User: The target is ESX-1 secretion-associated protein EspD, from Actinomycetota.

Target sequence: MSDLGQQVGDVSVPESTEEFYAREFTVFNPAGSVGVTCNGRGQISALMLEPEALTNDETLAEEIVAIAGLARAKQRMELRLFTLLSAEAQGRNPDPIDRFCRRTQKLPTPEEYQDMESAEFARRYPA

Starting nanobody: QVQLVESGGGLVQAGGSLRLSCAASGFTISYYDVGWYRQAPGKEREFVAAISSSGGSTYYADSVKGRFTISRDNAKNTVYLQMNSLKPEDTAVYYCAVITGYRSGSVSGGRYWGQGTQVTVSS

The predicted pose of the binder on its target:
């Protein structure tokens, strides 16, 4: 049940494109009752609903859309990392690639993704 | 090949200080959010501190706020963790990683984990 980052002491070889495309990025609501998966190609590829999610049927579609948006944003954040790390492993200059990721593709950094997730959860699931 | 290497750990008395280093090889650390995590024996790896690529925003776990300071020196391609007022509870192996997420419980928020550096704080 290890997280992706549990490879301690690993001299990392960056993912291949095929490995990245095969990855899945799942976001759950805080209750864990709604989950949406985005694959490495940016496609929504799975939906998980537990029975308790069905008790809120008036808002469920909106919740699914919100969680899917976060799954897509998480995939886009991971795409940024994949693109930069892959380029650097090949000896390429990361600066123009970073600018393209930020300005043209508008891919979020990890901090920016976390801000998106936190804002959405605060808005939808007030404490 | 890309790698993060931690150093600077050791044995220190409670109340003492240590400075950990996280040196990047094969990539330019300034483009990435970087964090420190720690793992005590028999426990899950937990978040300690992070520094963002943009603006240099810093984040700390509540247990270390006011005692630990994360910083980066992009010219040396290195991120540091200055640990002051150390407590026996800080005893752990400390790891750095490229961050993909800040919350605990999602260690999937780290990549290129180093081998770790042991910090032991005696009472």
């Amino acid at each position: 049940m290890s997280d992706l980052g549990q490879q301690v002491g690993d001299v990392s070889v960056p993912e291949s494109t095929e490995e990245f495309y095969a990855r899945e990025f799942t976001v759950f609501n805080p209750a864990g009752s709604v989950g949406v998966t985005c694959n490495g190609r940016g496609q929504i590829s799975a939906l998980m609903l537990e029975p308790e999610a069905l008790t809120n049927d008036e808002t469920l579609a909106e919740e699914i859309v919100a969680i899917a948006g976060l799954a897509r944003a998480k995939q886009r954040m991971e795409l940024r990392l994949f693109t930069l790390l892959s380029a650097e492993a090949q000896g390429r200059n990361p600066d123009p690639i970073d600018r393209f990721c930020r300005r043209t593709q508008k891919l979020p950094t990890p901090e920016e993704y976390q801000d998106m997730e936190s804002a959405e959860f605060a808005r939808r699931y007030p404490a | 090949q890309v790698q993060l290497v931690e150093s600077g750990g050791g044995l220190v008395q409670a109340g003492g200080s240590l400075r950990l280093s996280c040196a990047a090889s094969g990539f330019t650390i300034s483009y990435y959010d970087v964090g420190w995590y720690r793992q005590a024996p028999g426990k899950e790896r937990e978040f300690v501190a992070a520094i963002s690529s943009s603006g240099g925003s810093t984040y700390y776990a509540d247990s270390v706020k006011g005692r630990f300071t994360i910083s980066r020196d992009n010219a040396k391609n290195t991120v540091y963790l200055q640990m002051n007022s150390l407590k026996p509870e800080d005893t752990a192996v400390y790891y750095c990683a490229v961050i993909t997420g800040y919350r605990s419980g999602s260690v999937s928020g780290g990549r290129y984990w180093g081998q770790g550096t042991q910090v032991t704080v005696s009472s």

Expert: All structures and binding effects here are computed predictions, not measurements.

User: Numbering each chain sequentially, would a nanobody with Y to F at positions 32 and 112 beat the starting design?

Expert: Most likely, yes, and it becomes the reference. In CDR1, F32 still touches target L81, L84 and L85 but loses the hydrogen bond to E88. In CDR3, F112 stays against target S12 and L85, though the pose shifts. These leucines may prefer less polar rings, but neither mutation is tested alone.

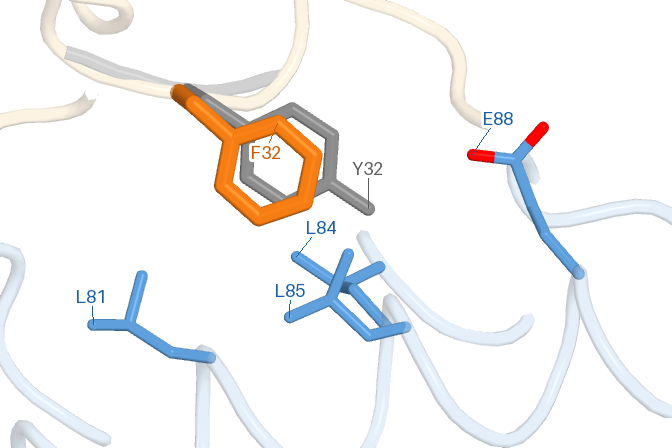
Y to F at position 32, with the old side chain gray, the new orange, and target L81, L84, L85 and E88 blue. These views use one predicted model apiece and draw its polar contacts as dashes; the description keeps to bonds found in a majority of the models.

User: Is T to R at position 28, with S to A at 53, expected to keep, gain or lose binding?

Expert: Likely to lose much of it. R28 reaches target N93 and P94 and keeps the backbone hydrogen bond to E88, but threonine's side-chain bond to E88 goes, a possible cause. A53 makes no steady contact, where serine only grazes the target.

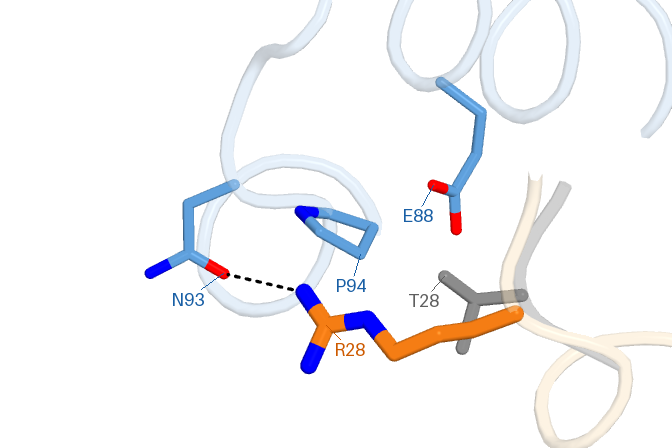
T to R at position 28, with target E88, N93 and P94.

User: Would G to Y at position 101, with F to I at 112, be preferred over the reference?

Expert: No; neither is predicted to bind better. Unlike glycine, Y101 meets target Y113, Q114 and E117, hydrogen bonding to the last. I112 keeps target L85 but leaves S12, and the shifted pose loses contacts at binder V2 and Q3. Gains and losses may cancel.

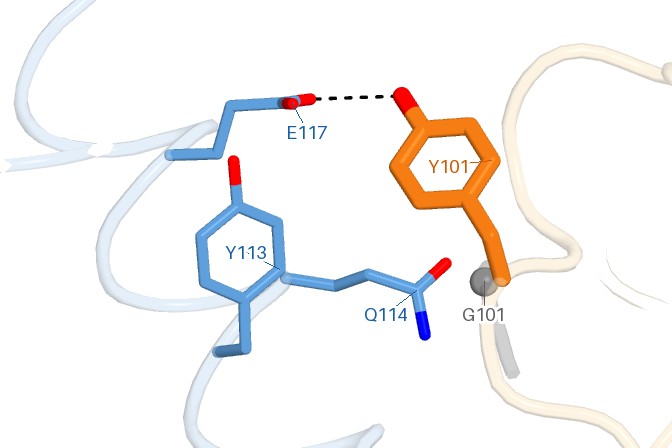
G to Y at position 101, with target Y113, Q114 and E117.

User: Is Y to W at position 31, with S to Y at 54, bad news for binding?

Expert: Yes, predicted binding suffers badly, and no reliable pose emerges. In the reference, Y31 lies against target P94, D95 and D98 and hydrogen bonds to D95, while S54 bonds to target E111. Larger rings may disrupt either fit.

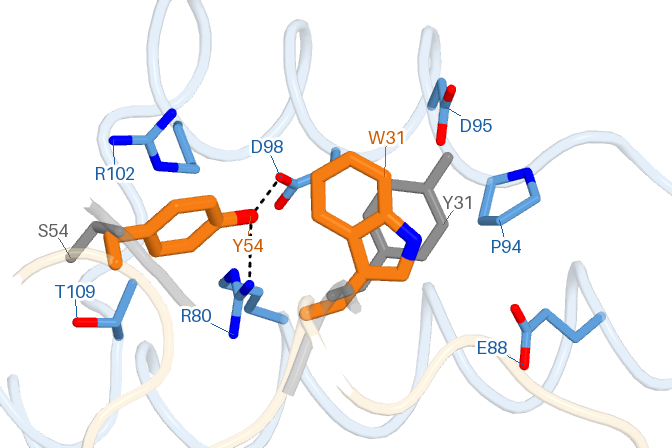
Y to W at position 31 and S to Y at 54, with target residues including P94, D95 and D98.

User: Is a variant with R to E at position 111 and F to E at 112 stronger or weaker?

Expert: Much weaker in the predictions, with its placement uncertain. It gives up R111's salt bridge to target E78 and F112's packing against target L85. Carboxylates plausibly suit neither an acidic neighbor nor a greasy one.

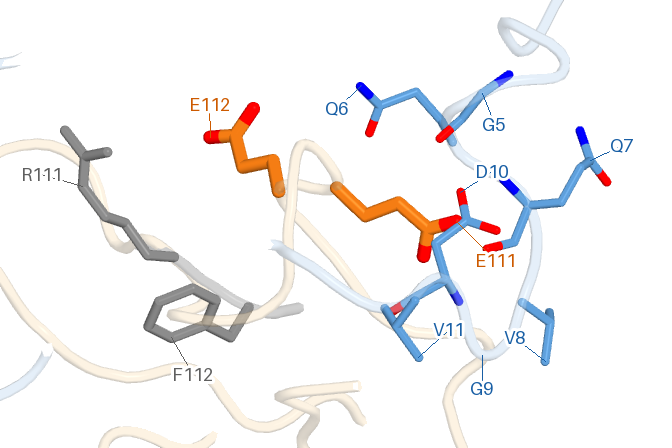
R to E at position 111 and F to E at 112, laid onto the reference pose, with target G5 through V11.

User: Would S to K at position 53, with S to G at 57, beat the reference?

Expert: Probably not; it would fall far short. K53 gains a salt bridge to target D98 but sits near positive R80, which loses its hydrogen bond to binder Y31's backbone as the pose shifts. Repulsion may contribute. Position 57 only brushes target E111 either way.

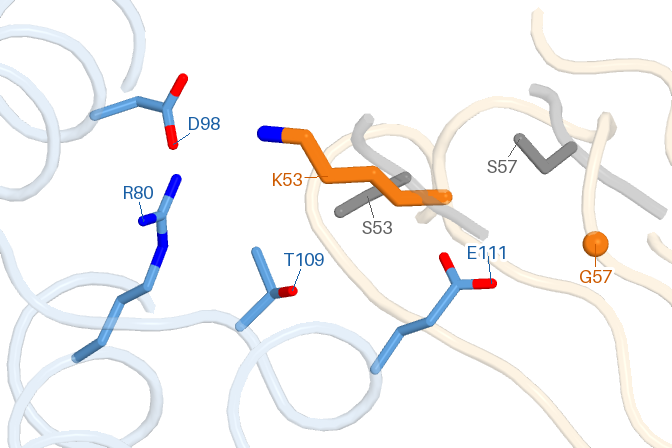
S to K at position 53 and S to G at 57, with target R80, D98, T109 and E111.

User: Should S to K at position 54, with Y to S at 102, keep, gain or lose binding?

Expert: A large loss is likely, and the model cannot place this variant reliably. Serine probably cannot replace Y102's ring against target P110, E111 and Q114, though changing S54, which bonds to target E111, could matter too.

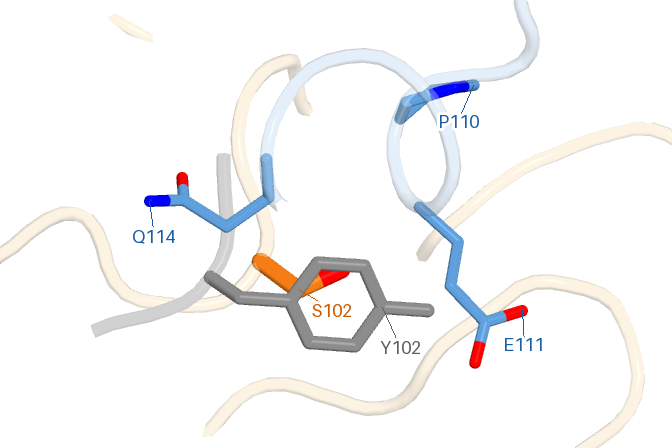
Y to S at position 102, with target P110, E111 and Q114.

User: Would F to W at position 32, with S to G at 53, be preferred?

Expert: No; predicted binding is about even, so the reference stays. W32 keeps target L81 and L85, while binder Y31 takes over L84, which may compensate. G53 gives up only a marginal contact.

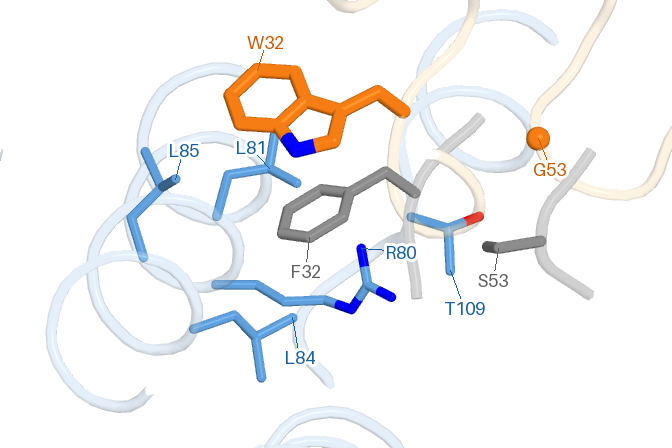
F to W at position 32 and S to G at 53, with target R80, L81, L84, L85 and T109.

User: Is F to H at position 27, with S to R at both 53 and 54, bad news?

Expert: Yes, computed binding drops sharply, leaving no trustworthy pose. Histidine is more polar than F27, which rests on target L85. The arginines may be repelled by target R80 and R102, and one replaces a hydrogen-bond partner of E111.

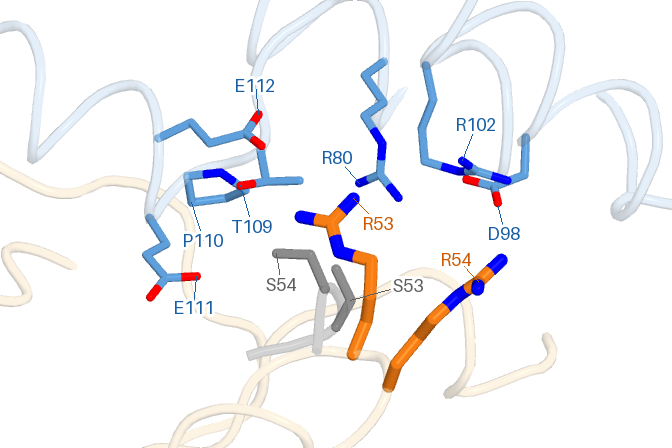
S to R at positions 53 and 54, laid onto the reference pose, with target residues including R80, R102 and E111.

User: Is D to L at position 33, with I to M at 99, stronger or weaker?

Expert: Neither; it is predicted to be on par, and the reference stays. L33 keeps target P110 but sheds both aspartate's hydrogen bond to the E111 backbone and its like-charge pairing with E111, perhaps an even trade. Position 99 remains peripheral in the shifted pose.

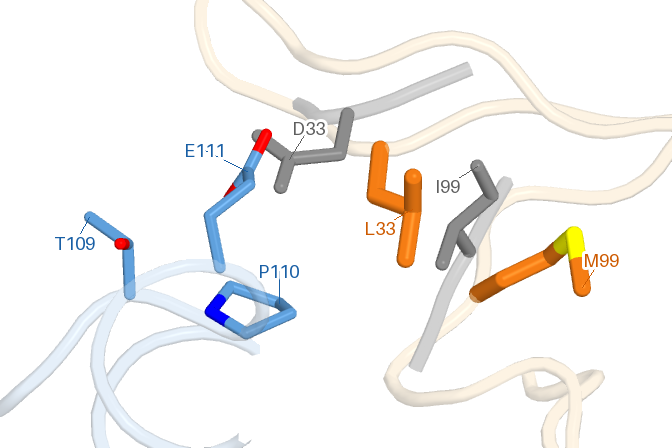
D to L at position 33 and I to M at 99, with target T109, P110 and E111.

User: Would Y to F at position 31, S to A at 52 and Y to K at 102 beat the reference?

Expert: Probably not; it would fall far short, with no dependable pose. The mutations remove hydroxyls that bond to target D95 and E111, plus the ring against P110 and Q114. Their separate costs are unknown.

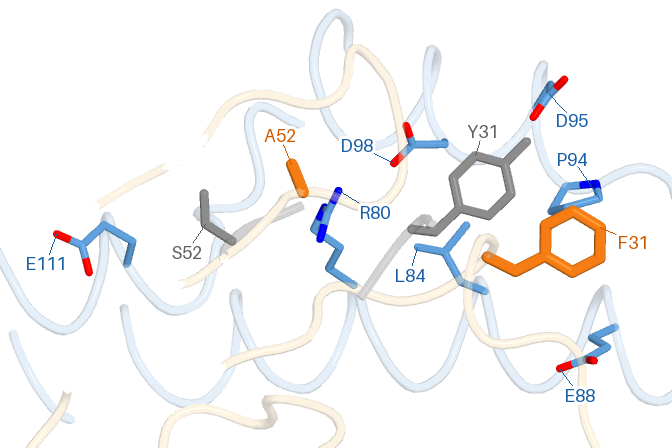
Y to F at position 31 and S to A at 52, with target residues including D95 and E111.

User: Is S to N at position 52, with S to W at 53, expected to keep, gain or lose binding?

Expert: Likely to gain, making this the new reference. N52 keeps the hydrogen bond to target E111 and adds packing, and binder S57 now bonds there too. W53 lies against target R102 and T109, where serine makes little contact. Its broad, uncharged ring may cover this surface without repulsion, although either mutation could drive the gain.

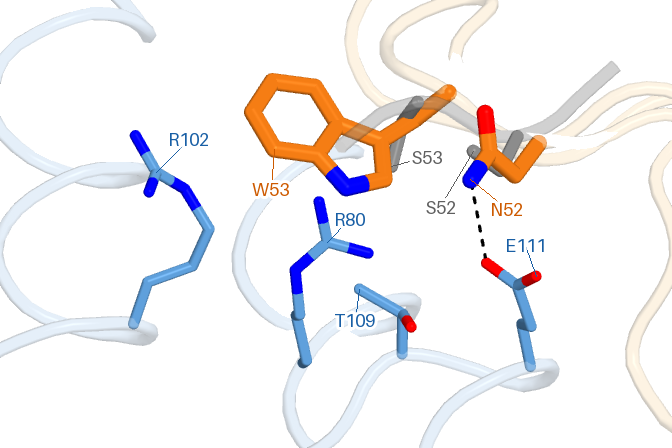
S to N at position 52 and S to W at 53, with target R80, R102, T109 and E111.

User: Would G to Y at position 101, G to D at 109 and F to I at 112 be preferred?

Expert: Yes, it is predicted to bind better and becomes the reference. Y101 adds packing against target Q114 and E117 and a hydrogen bond to E117. I112 keeps target L85 but not S12, and position 109 still makes no steady contact. The earlier Y101 and I112 pair only ties, but here binder V2 and Q3 keep their contacts. The difference could stem from D109 or from the N52 and W53 background.

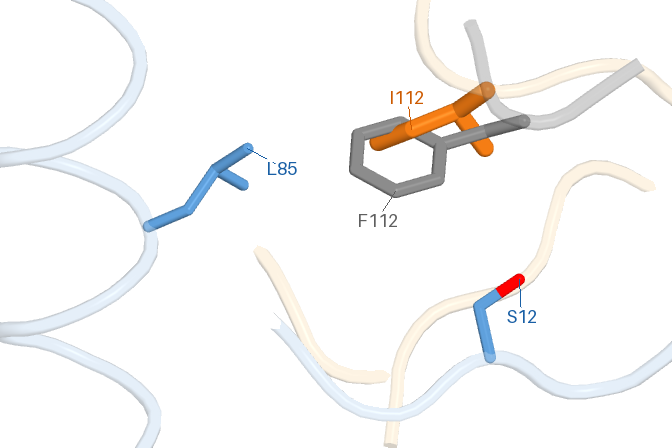
F to I at position 112, with target S12 and L85.

User: Is F to L at position 32, with Y to K at 102, bad news?

Expert: Yes, modelled binding suffers greatly. The nanobody docks differently, and L32 leaves the target's leucines. K102 trades tyrosine's packing for a salt bridge to target E111, apparently too little to replace two aromatic anchors.

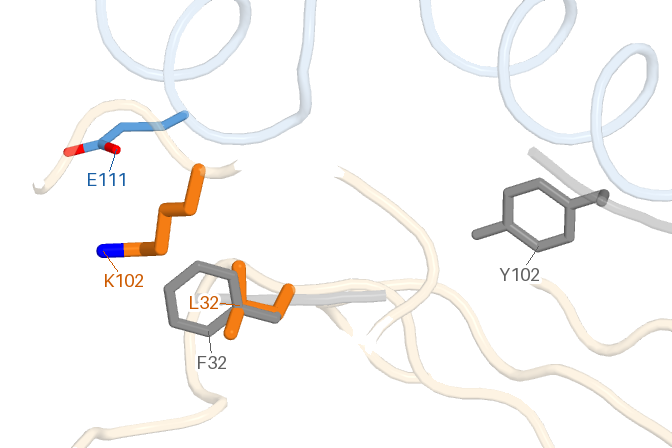
Y to K at position 102 and F to L at 32, with target E111 and the reference laid onto the variant's pose.

User: Is W to S at position 53, with Y to P at 102, stronger or weaker?

Expert: Far weaker, by prediction. In a different pose, S53 loses target R102 and T109, while P102 abandons target P110, E111 and Q114. Besides the loss of both aromatic surfaces, proline may distort CDR3.

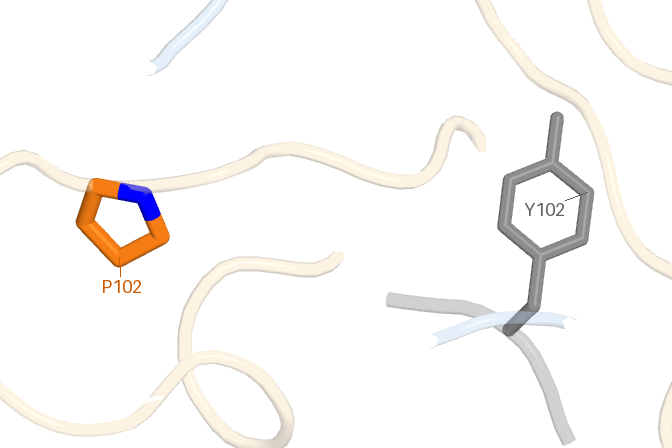
Y to P at position 102, with the reference laid onto the variant's pose and no target residue near enough to draw.

User: Would Y to W at position 102, with R to A at 111, beat the reference?

Expert: Probably not; it would fall far short. The pose shifts, and W102 leaves tyrosine's site for a backbone hydrogen bond to target Q90. A111 touches target Q105 instead of bridging to E78. Either the larger ring or the missing charge could be responsible.

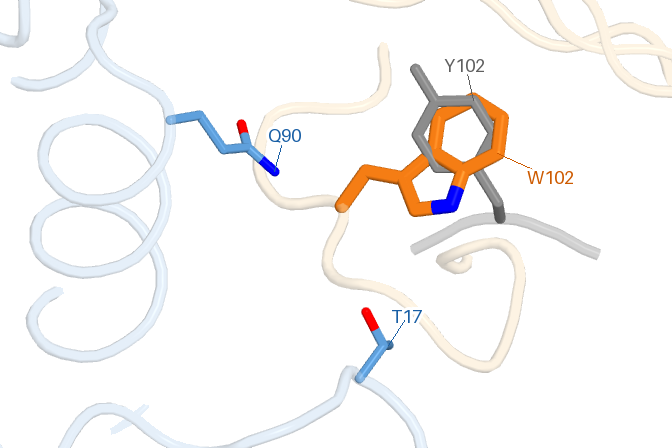
Y to W at position 102, with target T17 and Q90 and the reference laid onto the variant's pose.

User: Which design is best overall, and what does this target want?

Expert: The design carrying F32, N52, W53, Y101, D109 and I112 is predicted to bind far better than the start, with a confidently modelled interface: QVQLVESGGGLVQAGGSLRLSCAASGFTISYFDVGWYRQAPGKEREFVAAINWSGGSTYYADSVKGRFTISRDNAKNTVYLQMNSLKPEDTAVYYCAVITYYRSGSVSDGRIWGQGTQVTVSS

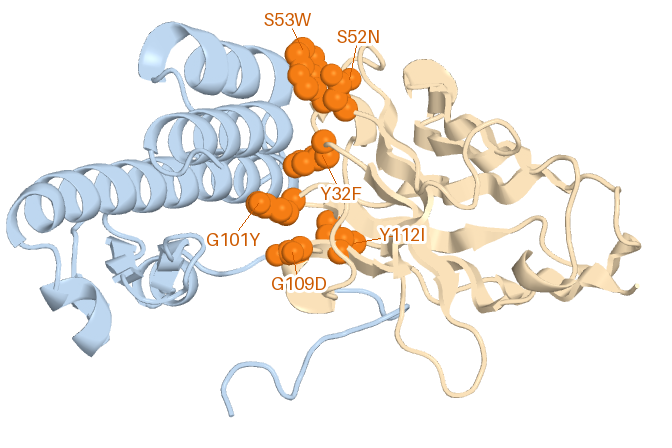
The final complex, with the target pale blue, the binder pale orange and mutated side chains as orange spheres.

The predictions favor hydrophobic binder residues against target L81, L84 and L85: aromatic rings at 27 and 32, and F or I at 112. They favor neutral hydrogen-bond donors at 52, 57 and 59 around target E111, W53 against target R102 and T109, and Y101 reaching target E117. The framework adds backbone hydrogen bonds to target G9 and S12.

They also favor keeping binder T28 for target E88, Y31 for D95, R111 for E78, and Y102 for P110, E111 and Q114. They argue against positive charge at 53 or 54, acids at 111 and 112, and replacing Y102, though each lesson rests on mutations made in combination.